Nanobody variants against a putative glutamine amidotransferase

A phenylalanine on a strand of the target, a putative glutamine amidotransferase from Actinomycetota, presents its ring to the CDR1 and CDR2 loops of a 116-residue nanobody. All structures and binding effects here are computed, and none is measured.

Target sequence: MTRPRVIIPARFAASASALRYAALVTARALSAAVLRAGAEPLAVHPDSPDDLEQRFGFADGVLLPGGGDLDPGCYGQRILSDTVYDVDAEQDLFDLAVAEWALATGRPLFAVCRGLHVVNVALGGTLEQDMGPGAHRDLVHGITTCEGPMTVSCFHHQRIATLGRGLSPIAFAKDRTIEAVRAVSARGWFLGVQWHPEDTAHTDPAQQRLFAEFAAACQTRSASTLPPSQVAPTWQ

Starting binder: QLQLVESGGGLVQAGGSMRLSCAASGSISNYVMGWHRQAPGKQRELVAAISNGLTFYDDSVKGRFTISRDNTKNTVYLQMNSLKVEDTAVYYCARHGVLQSNGDYWGQGTQVTVSS

A model of the two together, with the target as the first chain:
Amino acid sequence: MTRPRVIIPARFAASASALRYAALVTARALSAAVLRAGAEPLAVHPDSPDDLEQRFGFADGVLLPGGGDLDPGCYGQRILSDTVYDVDAEQDLFDLAVAEWALATGRPLFAVCRGLHVVNVALGGTLEQDMGPGAHRDLVHGITTCEGPMTVSCFHHQRIATLGRGLSPIAFAKDRTIEAVRAVSARGWFLGVQWHPEDTAHTDPAQQRLFAEFAAACQTRSASTLPPSQVAPTWQ
Amino acid sequence: QLQLVESGGGLVQAGGSMRLSCAASGSISNYVMGWHRQAPGKQRELVAAISNGLTFYDDSVKGRFTISRDNTKNTVYLQMNSLKVEDTAVYYCARHGVLQSNGDYWGQGTQVTVSS
Repeated sequence: MTRPRVIIPARFAASASALRYAALVTARALSAAVLRAGAEPLAVHPDSPDDLEQRFGFADGVLLPGGGDLDPGCYGQRILSDTVYDVDAEQDLFDLAVAEWALATGRPLFAVCRGLHVVNVALGGTLEQDMGPGAHRDLVHGITTCEGPMTVSCFHHQRIATLGRGLSPIAFAKDRTIEAVRAVSARGWFLGVQWHPEDTAHTDPAQQRLFAEFAAACQTRSASTLPPSQVAPTWQ
Repeated sequence: QLQLVESGGGLVQAGGSMRLSCAASGSISNYVMGWHRQAPGKQRELVAAISNGLTFYDDSVKGRFTISRDNTKNTVYLQMNSLKVEDTAVYYCARHGVLQSNGDYWGQGTQVTVSS
């Protein structure tokens, strides 16, 4: 049985241990969670947003990882807070295009932290540029889900302000932060989470189950031969 | 199987008010419940959501609409004030699941028509 292939856009990094030059990096905990779930994680170069079908038509699913902040221009704003950091326009352009392509082609899409922000903005939503000092950075806290409370690892200073078209919130923190979203009437599987499930997935079955459900969706698509261009998304 | 039944829709003049209800055949107390709408020729969109007293509103309705629920009656409400012609749509109640195994449940919808 062939493992479903999950593409993960790499992050631009100015440096990495043991490398002389700038690097492309992917969080090891994230790749490990995908492997444990039975899928093959493939870090991909976050190059030009053109030709995505030619480059990635083989992909059974897409995982959008965490990273730096999106340029507020991507959601029609100026930078309004000096806490906006690690903005990279090339990364933003690529990640937004990948999100749109995955949703349009019905590929399973799992979006984590920054990845959720990318999907929200791609669908016309906005972000709160800085939540201020608070309970969502370097913190483990509870959220409410339909399966009951869940303990999650948080590391973010931004959150969804205006929800993108076709998204529905499915979990909240006590301070009203949207912690998870799904897409209404999406062609494919989509889950966006504001926290970092990869941080605790190796010991917390509830977090690893998120990756297992994603991998199962990727496996189901891998068995399908339906060309993506023949099925239009219903959520836009 | 959970069933959701919307009621309270109809015709109202701009500036008016209307209250929608969604009766569930089972418990809603630990779920995110949402009101969605679909205008003619448009995509279905989220209007408001509620989870354990925490609420979310689309910017187009914030300050005008209020979502609430009564867990003892397994009923969700949408109070709509200061209605505008652009609020005209079929309104759907939904119970949202986190995992695919739980799935989403949808009502049949109730028409709201706002005349100028």

Numbering is sequential along each chain, not by an antibody scheme. Each step edits the baseline, the best binder so far.

1. The edits are leucine 99 to arginine and asparagine 102 to tyrosine, in CDR3. Leu99 rests against target Glu147, Arg209 and Glu213, and Asn102 hydrogen-bonds to Glu147. With both edits, predicted binding weakens. The variant cannot be placed reliably on the target, so the cause stays open.

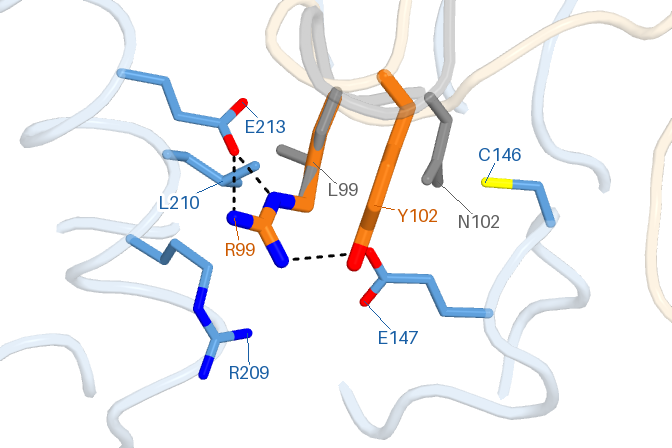
Leucine 99 to arginine and asparagine 102 to tyrosine, with old side chains gray, new ones orange, and target Glu147, Arg209 and Glu213 blue. Each close-up shows one of several predicted models, with close polar atoms joined by dashes; the text goes by what most predictions agree on, which may be fewer bonds.

2. Asparagine 52 to glutamine lengthens a CDR2 residue that grazes target Thr144. The variant's predicted affinity, set against the baseline, comes out about even. Gln52 meets Thr144 more fully, and binder Thr55 gains a backbone hydrogen bond to target Arg176, without evident benefit. The edit is dropped.

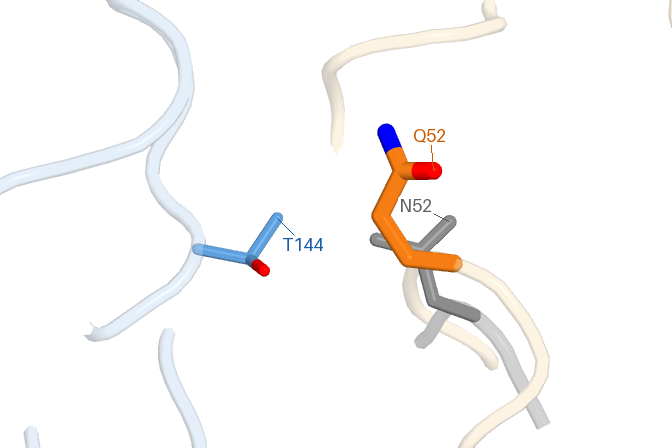
Asparagine 52 to glutamine, beside target Thr144.

3. Phenylalanine 56 to methionine replaces a CDR2 ring lying against target Leu163, Pro169, Phe172 and Ile178. The edit weakens modelled binding. No dependable pose emerges, but a flexible chain may cover this hydrophobic patch less well than a flat ring.

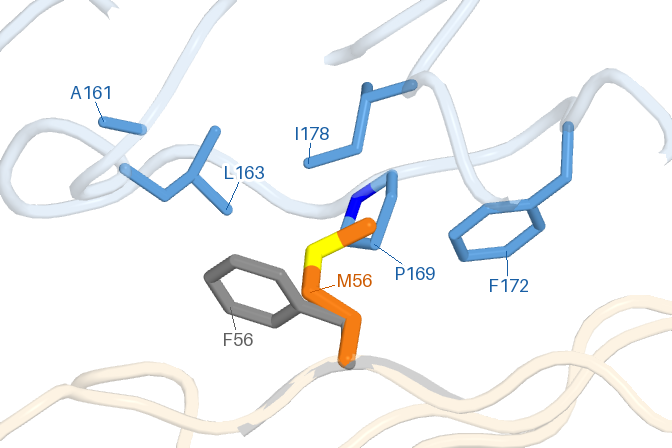
Phenylalanine 56 to methionine, laid onto the earlier pose, with target Leu163, Pro169, Phe172 and Ile178.

4. Valine 98 to serine alters a CDR3 residue touching target Thr145, Cys146 and Ile170. This binder is expected to bind far more avidly, and it becomes the baseline. Ser98 hydrogen-bonds to target Glu147 and makes a backbone hydrogen bond with Arg182. Binder Leu99 now occupies a pocket lined by target Thr145, Met150, Ile170, Leu191, Trp195 and Leu210, while binder His96 bonds to the backbone of target Pro169. A small polar residue at 98 probably lets the loop bury its hydrophobic neighbor.

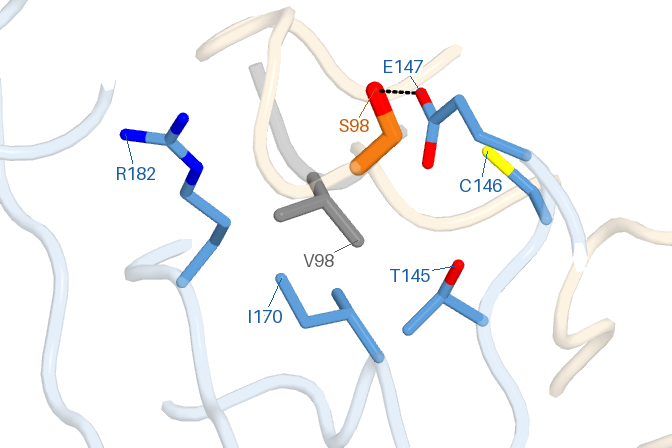
Valine 98 to serine, with target Thr145, Cys146, Glu147, Ile170 and Arg182.

5. Consider asparagine 30 to aspartate, at a CDR1 position touching target Cys146. Relative to the baseline, computed affinity is essentially neither raised nor lowered. Asp30 keeps the contact, which seems indifferent to the added charge, and binder Asn102 gains a hydrogen bond to the backbone of target Gly188. Asn30 stays.

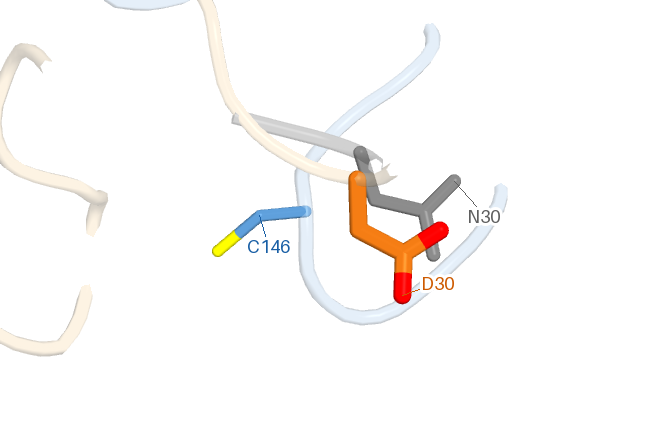
Asparagine 30 to aspartate, beside target Cys146.

6. This step pairs leucine 54 to valine with leucine 99 to phenylalanine. Leu54, in CDR2, leans on target Phe172, and Leu99 sits in the pocket. With these edits, predicted binding improves, and both carry forward. Val54 touches target Arg176 as well as Phe172. Phe99 keeps the leucine's contacts and also reaches target Ala171 and Ala180. Fuller occupation of the pocket is a plausible reason, though neither edit is tested alone.

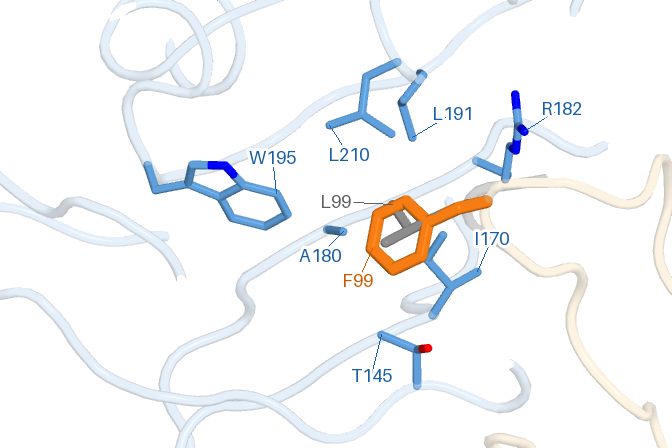
Leucine 99 to phenylalanine, among target Ile170, Ala180, Leu191, Trp195 and Leu210.

7. Serine 98 to methionine comes with phenylalanine 99 to methionine. Ser98 bonds to target Glu147 and Arg182, and Phe99 fills the pocket. The variant's computed affinity comes out behind the baseline. The pose shifts: Met98 lies against target Thr145 and Ile170 without the serine's bonds, and Met99 moves out toward Glu147, Arg209, Leu210 and Glu213. Either the lost bonds or the vacated pocket could be responsible.

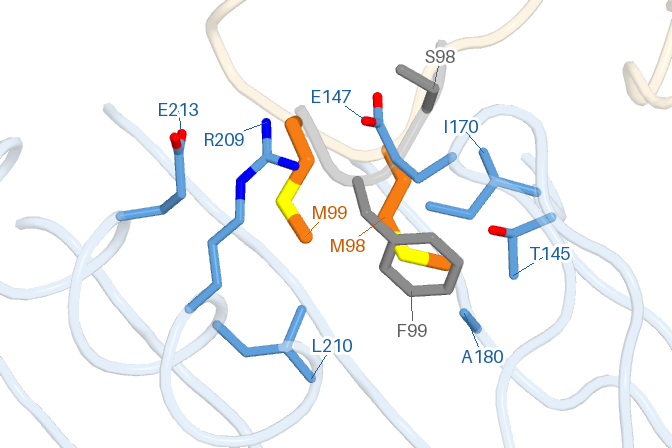
Serine 98 and phenylalanine 99 each to methionine, with target Thr145, Glu147, Ile170, Arg209 and Glu213.

8. Phenylalanine 99 to tyrosine adds a hydroxyl to the ring in the pocket. The edit is predicted to weaken binding. Tyr99 keeps the backbone bond to target Arg182 and touches Glu147, but loses Ile170, Ala171, Ala180, Leu191 and Trp195. Burying a hydroxyl among nonpolar side chains is costly, which likely keeps the ring from seating fully.

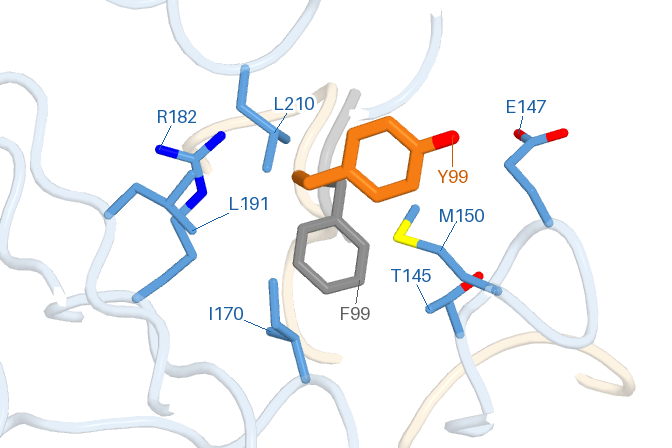
Phenylalanine 99 to tyrosine, with target Glu147, Met150, Ile170, Leu191 and Leu210.

9. The edits are serine 51 to phenylalanine and serine 98 to valine. Ser51, in CDR2, only brushes target Phe172, while Ser98 bonds to Glu147 and Arg182. This binder is expected to bind far less avidly than the baseline. In a shifted pose, Phe51 meets target Thr144 and Phe172, and Val98 keeps the Arg182 bond but loses the one to Glu147. Step 4 suggests that valine accounts for some of the loss, while the share due to Phe51 is unknown.

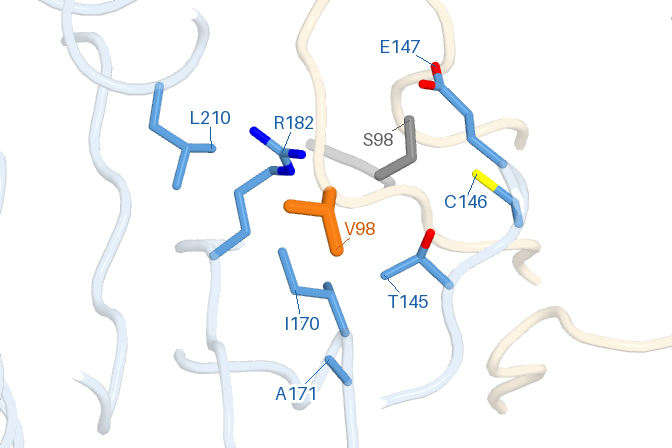
Serine 98 to valine, with target Thr145, Glu147, Ile170 and Arg182.

10. Consider threonine 55 to glutamate, where CDR2 makes a backbone hydrogen bond with target Arg176. Predicted affinity is about level with the baseline. Glu55 keeps that bond and forms no salt bridge with the arginine, so the side chain appears to matter little. Thr55 stays.

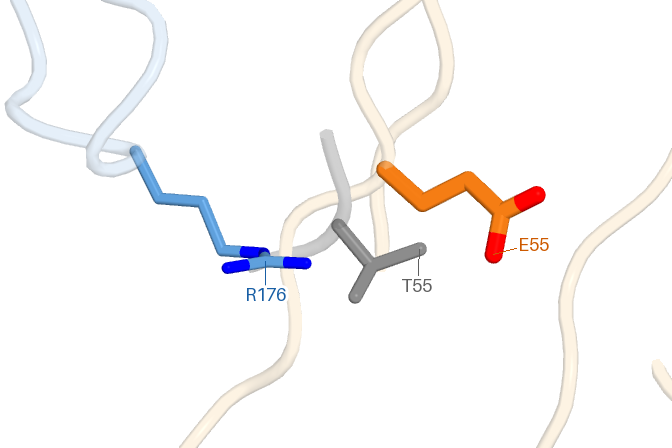
Threonine 55 to glutamate, beside target Arg176.

11. Histidine 96 to glutamine accompanies serine 98 to lysine. His96 touches target Ser168 and bonds to the Pro169 backbone, and Ser98 bonds to Glu147 and Arg182. With both edits, modelled binding weakens sharply. The pose is too uncertain to read. Lysine could in principle pair with Glu147, but may be too long here, and the loss of histidine may also count.

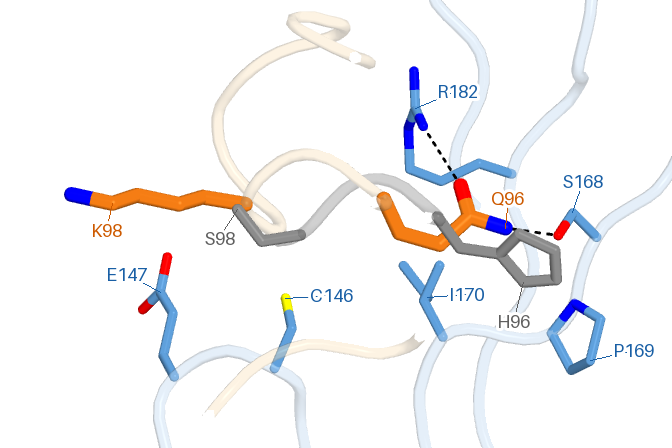
Histidine 96 to glutamine and serine 98 to lysine, with target Glu147, Ser168, Pro169 and Arg182.

12. This step combines valine 32 to tyrosine with serine 98 to leucine. Val32, in CDR1, contacts target Pro169, Ile170 and Phe172, and Ser98 holds Glu147 and Arg182. Set against the baseline, predicted affinity comes out behind. The binder shifts, and Tyr32 adds a hydrogen bond to the Pro169 backbone. Leu98 makes a backbone bond with Glu147 and enters the pocket, against target Met150, Leu191, Trp195 and Leu210. It may compete there with binder Phe99, although the edits cannot be separated.

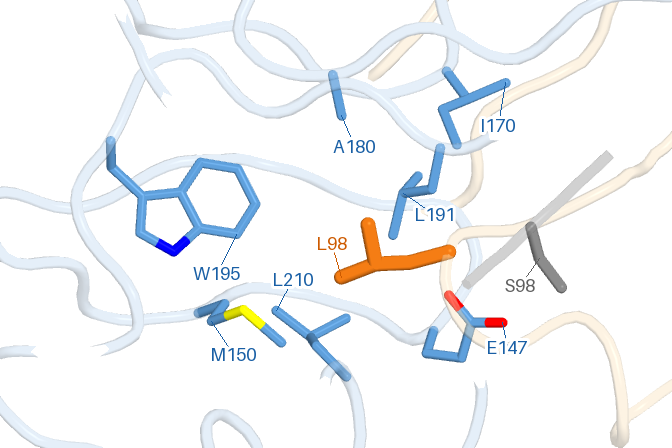
Serine 98 to leucine, with target Glu147, Met150, Leu191, Trp195 and Leu210.

13. The edits are histidine 96 to tryptophan and phenylalanine 99 to leucine. His96 engages target Ser168 and Pro169, and Phe99 reaches deep into the pocket. Together they greatly weaken computed binding. Trp96 bonds to Ser168 and touches target Ile170 and Val184, but the Pro169 bond disappears, as does the bond from binder Asp104 to Ser168. Leu99 loses target Ala171, Ala180 and the backbone bond to Arg182. Bulk at 96 and a looser pocket fit may both contribute.

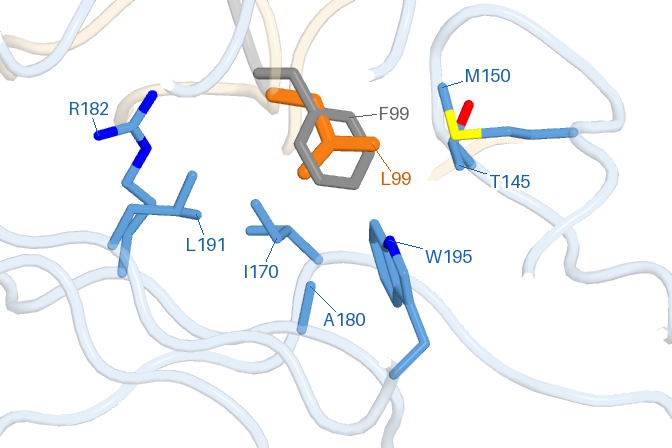
Phenylalanine 99 to leucine, with target Met150, Ile170, Ala180, Arg182 and Trp195.

14. Phenylalanine 56 to tyrosine adds a hydroxyl to a ring that now rests on target Phe172 and Ile178. This binder is expected to bind more avidly, and it becomes the baseline. Tyr56 retains those contacts, touches target Leu163 and hydrogen-bonds to its backbone. Binder Asp59 also regains a hydrogen bond to target Thr162. The ring probably preserves the hydrophobic fit while the hydroxyl finds a partner at the edge of the patch.

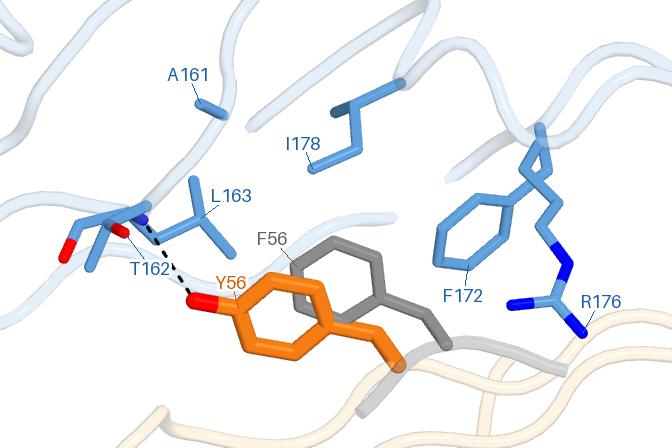
Phenylalanine 56 to tyrosine, with target Thr162, Leu163, Phe172 and Ile178.

15. Consider glycine 97 to lysine, at a CDR3 position in faint contact with target Ile170. Relative to the baseline, predicted affinity is greatly lowered. There is no trustworthy pose to explain this, but the loop may need glycine's small size or backbone freedom.

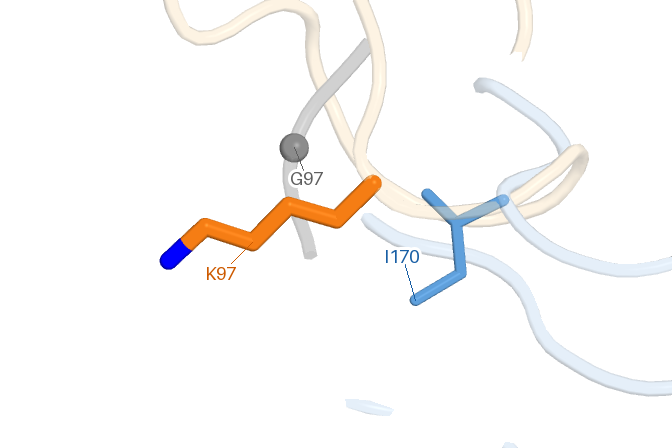
Glycine 97 to lysine, laid onto the earlier pose, beside target Ile170.

The best design is the baseline from step 14, carrying Val54, Tyr56, Ser98 and Phe99. Its predicted binding is far better than that of the start, and its interface is modelled with confidence.

Final binder: QLQLVESGGGLVQAGGSMRLSCAASGSISNYVMGWHRQAPGKQRELVAAISNGVTYYDDSVKGRFTISRDNTKNTVYLQMNSLKVEDTAVYYCARHGSFQSNGDYWGQGTQVTVSS

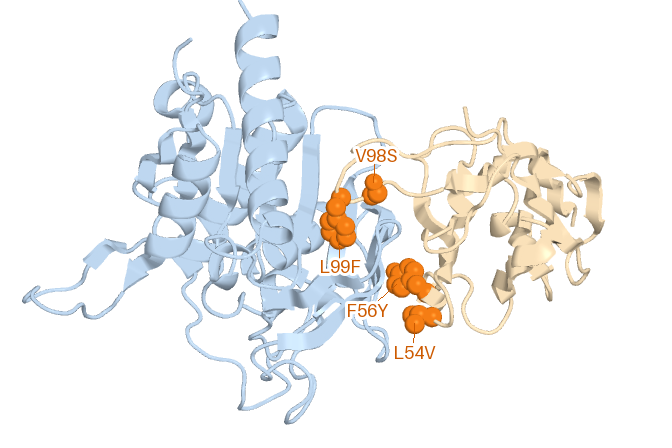
The final complex, with the target pale blue, the binder pale orange and side chains that differ from the start as orange spheres.

In CDR3, the predictions favor a small polar serine at 98, bonded to target Glu147, beside a nonpolar phenylalanine at 99 that fills the pocket around target Met150, Leu191 and Trp195. They also favor keeping Gly97 and probably His96, which is only ever edited alongside another residue. In CDR2, they favor tyrosine at 56, with its ring on target Phe172 and Ile178 and a hydrogen bond to the Leu163 backbone. Binder Val32, Ser51 and Val54 complete the cover of Phe172, while the edits tried at 30, 52 and 55 make little difference.

The predictions disfavor methionine at 56, lysine at 97, tyrosine at 99 and valine at 98, where larger residues also fare poorly in paired edits. On this target, a ring hydroxyl is favored where it finds a hydrogen-bond partner, and disfavored in the hydrophobic pocket.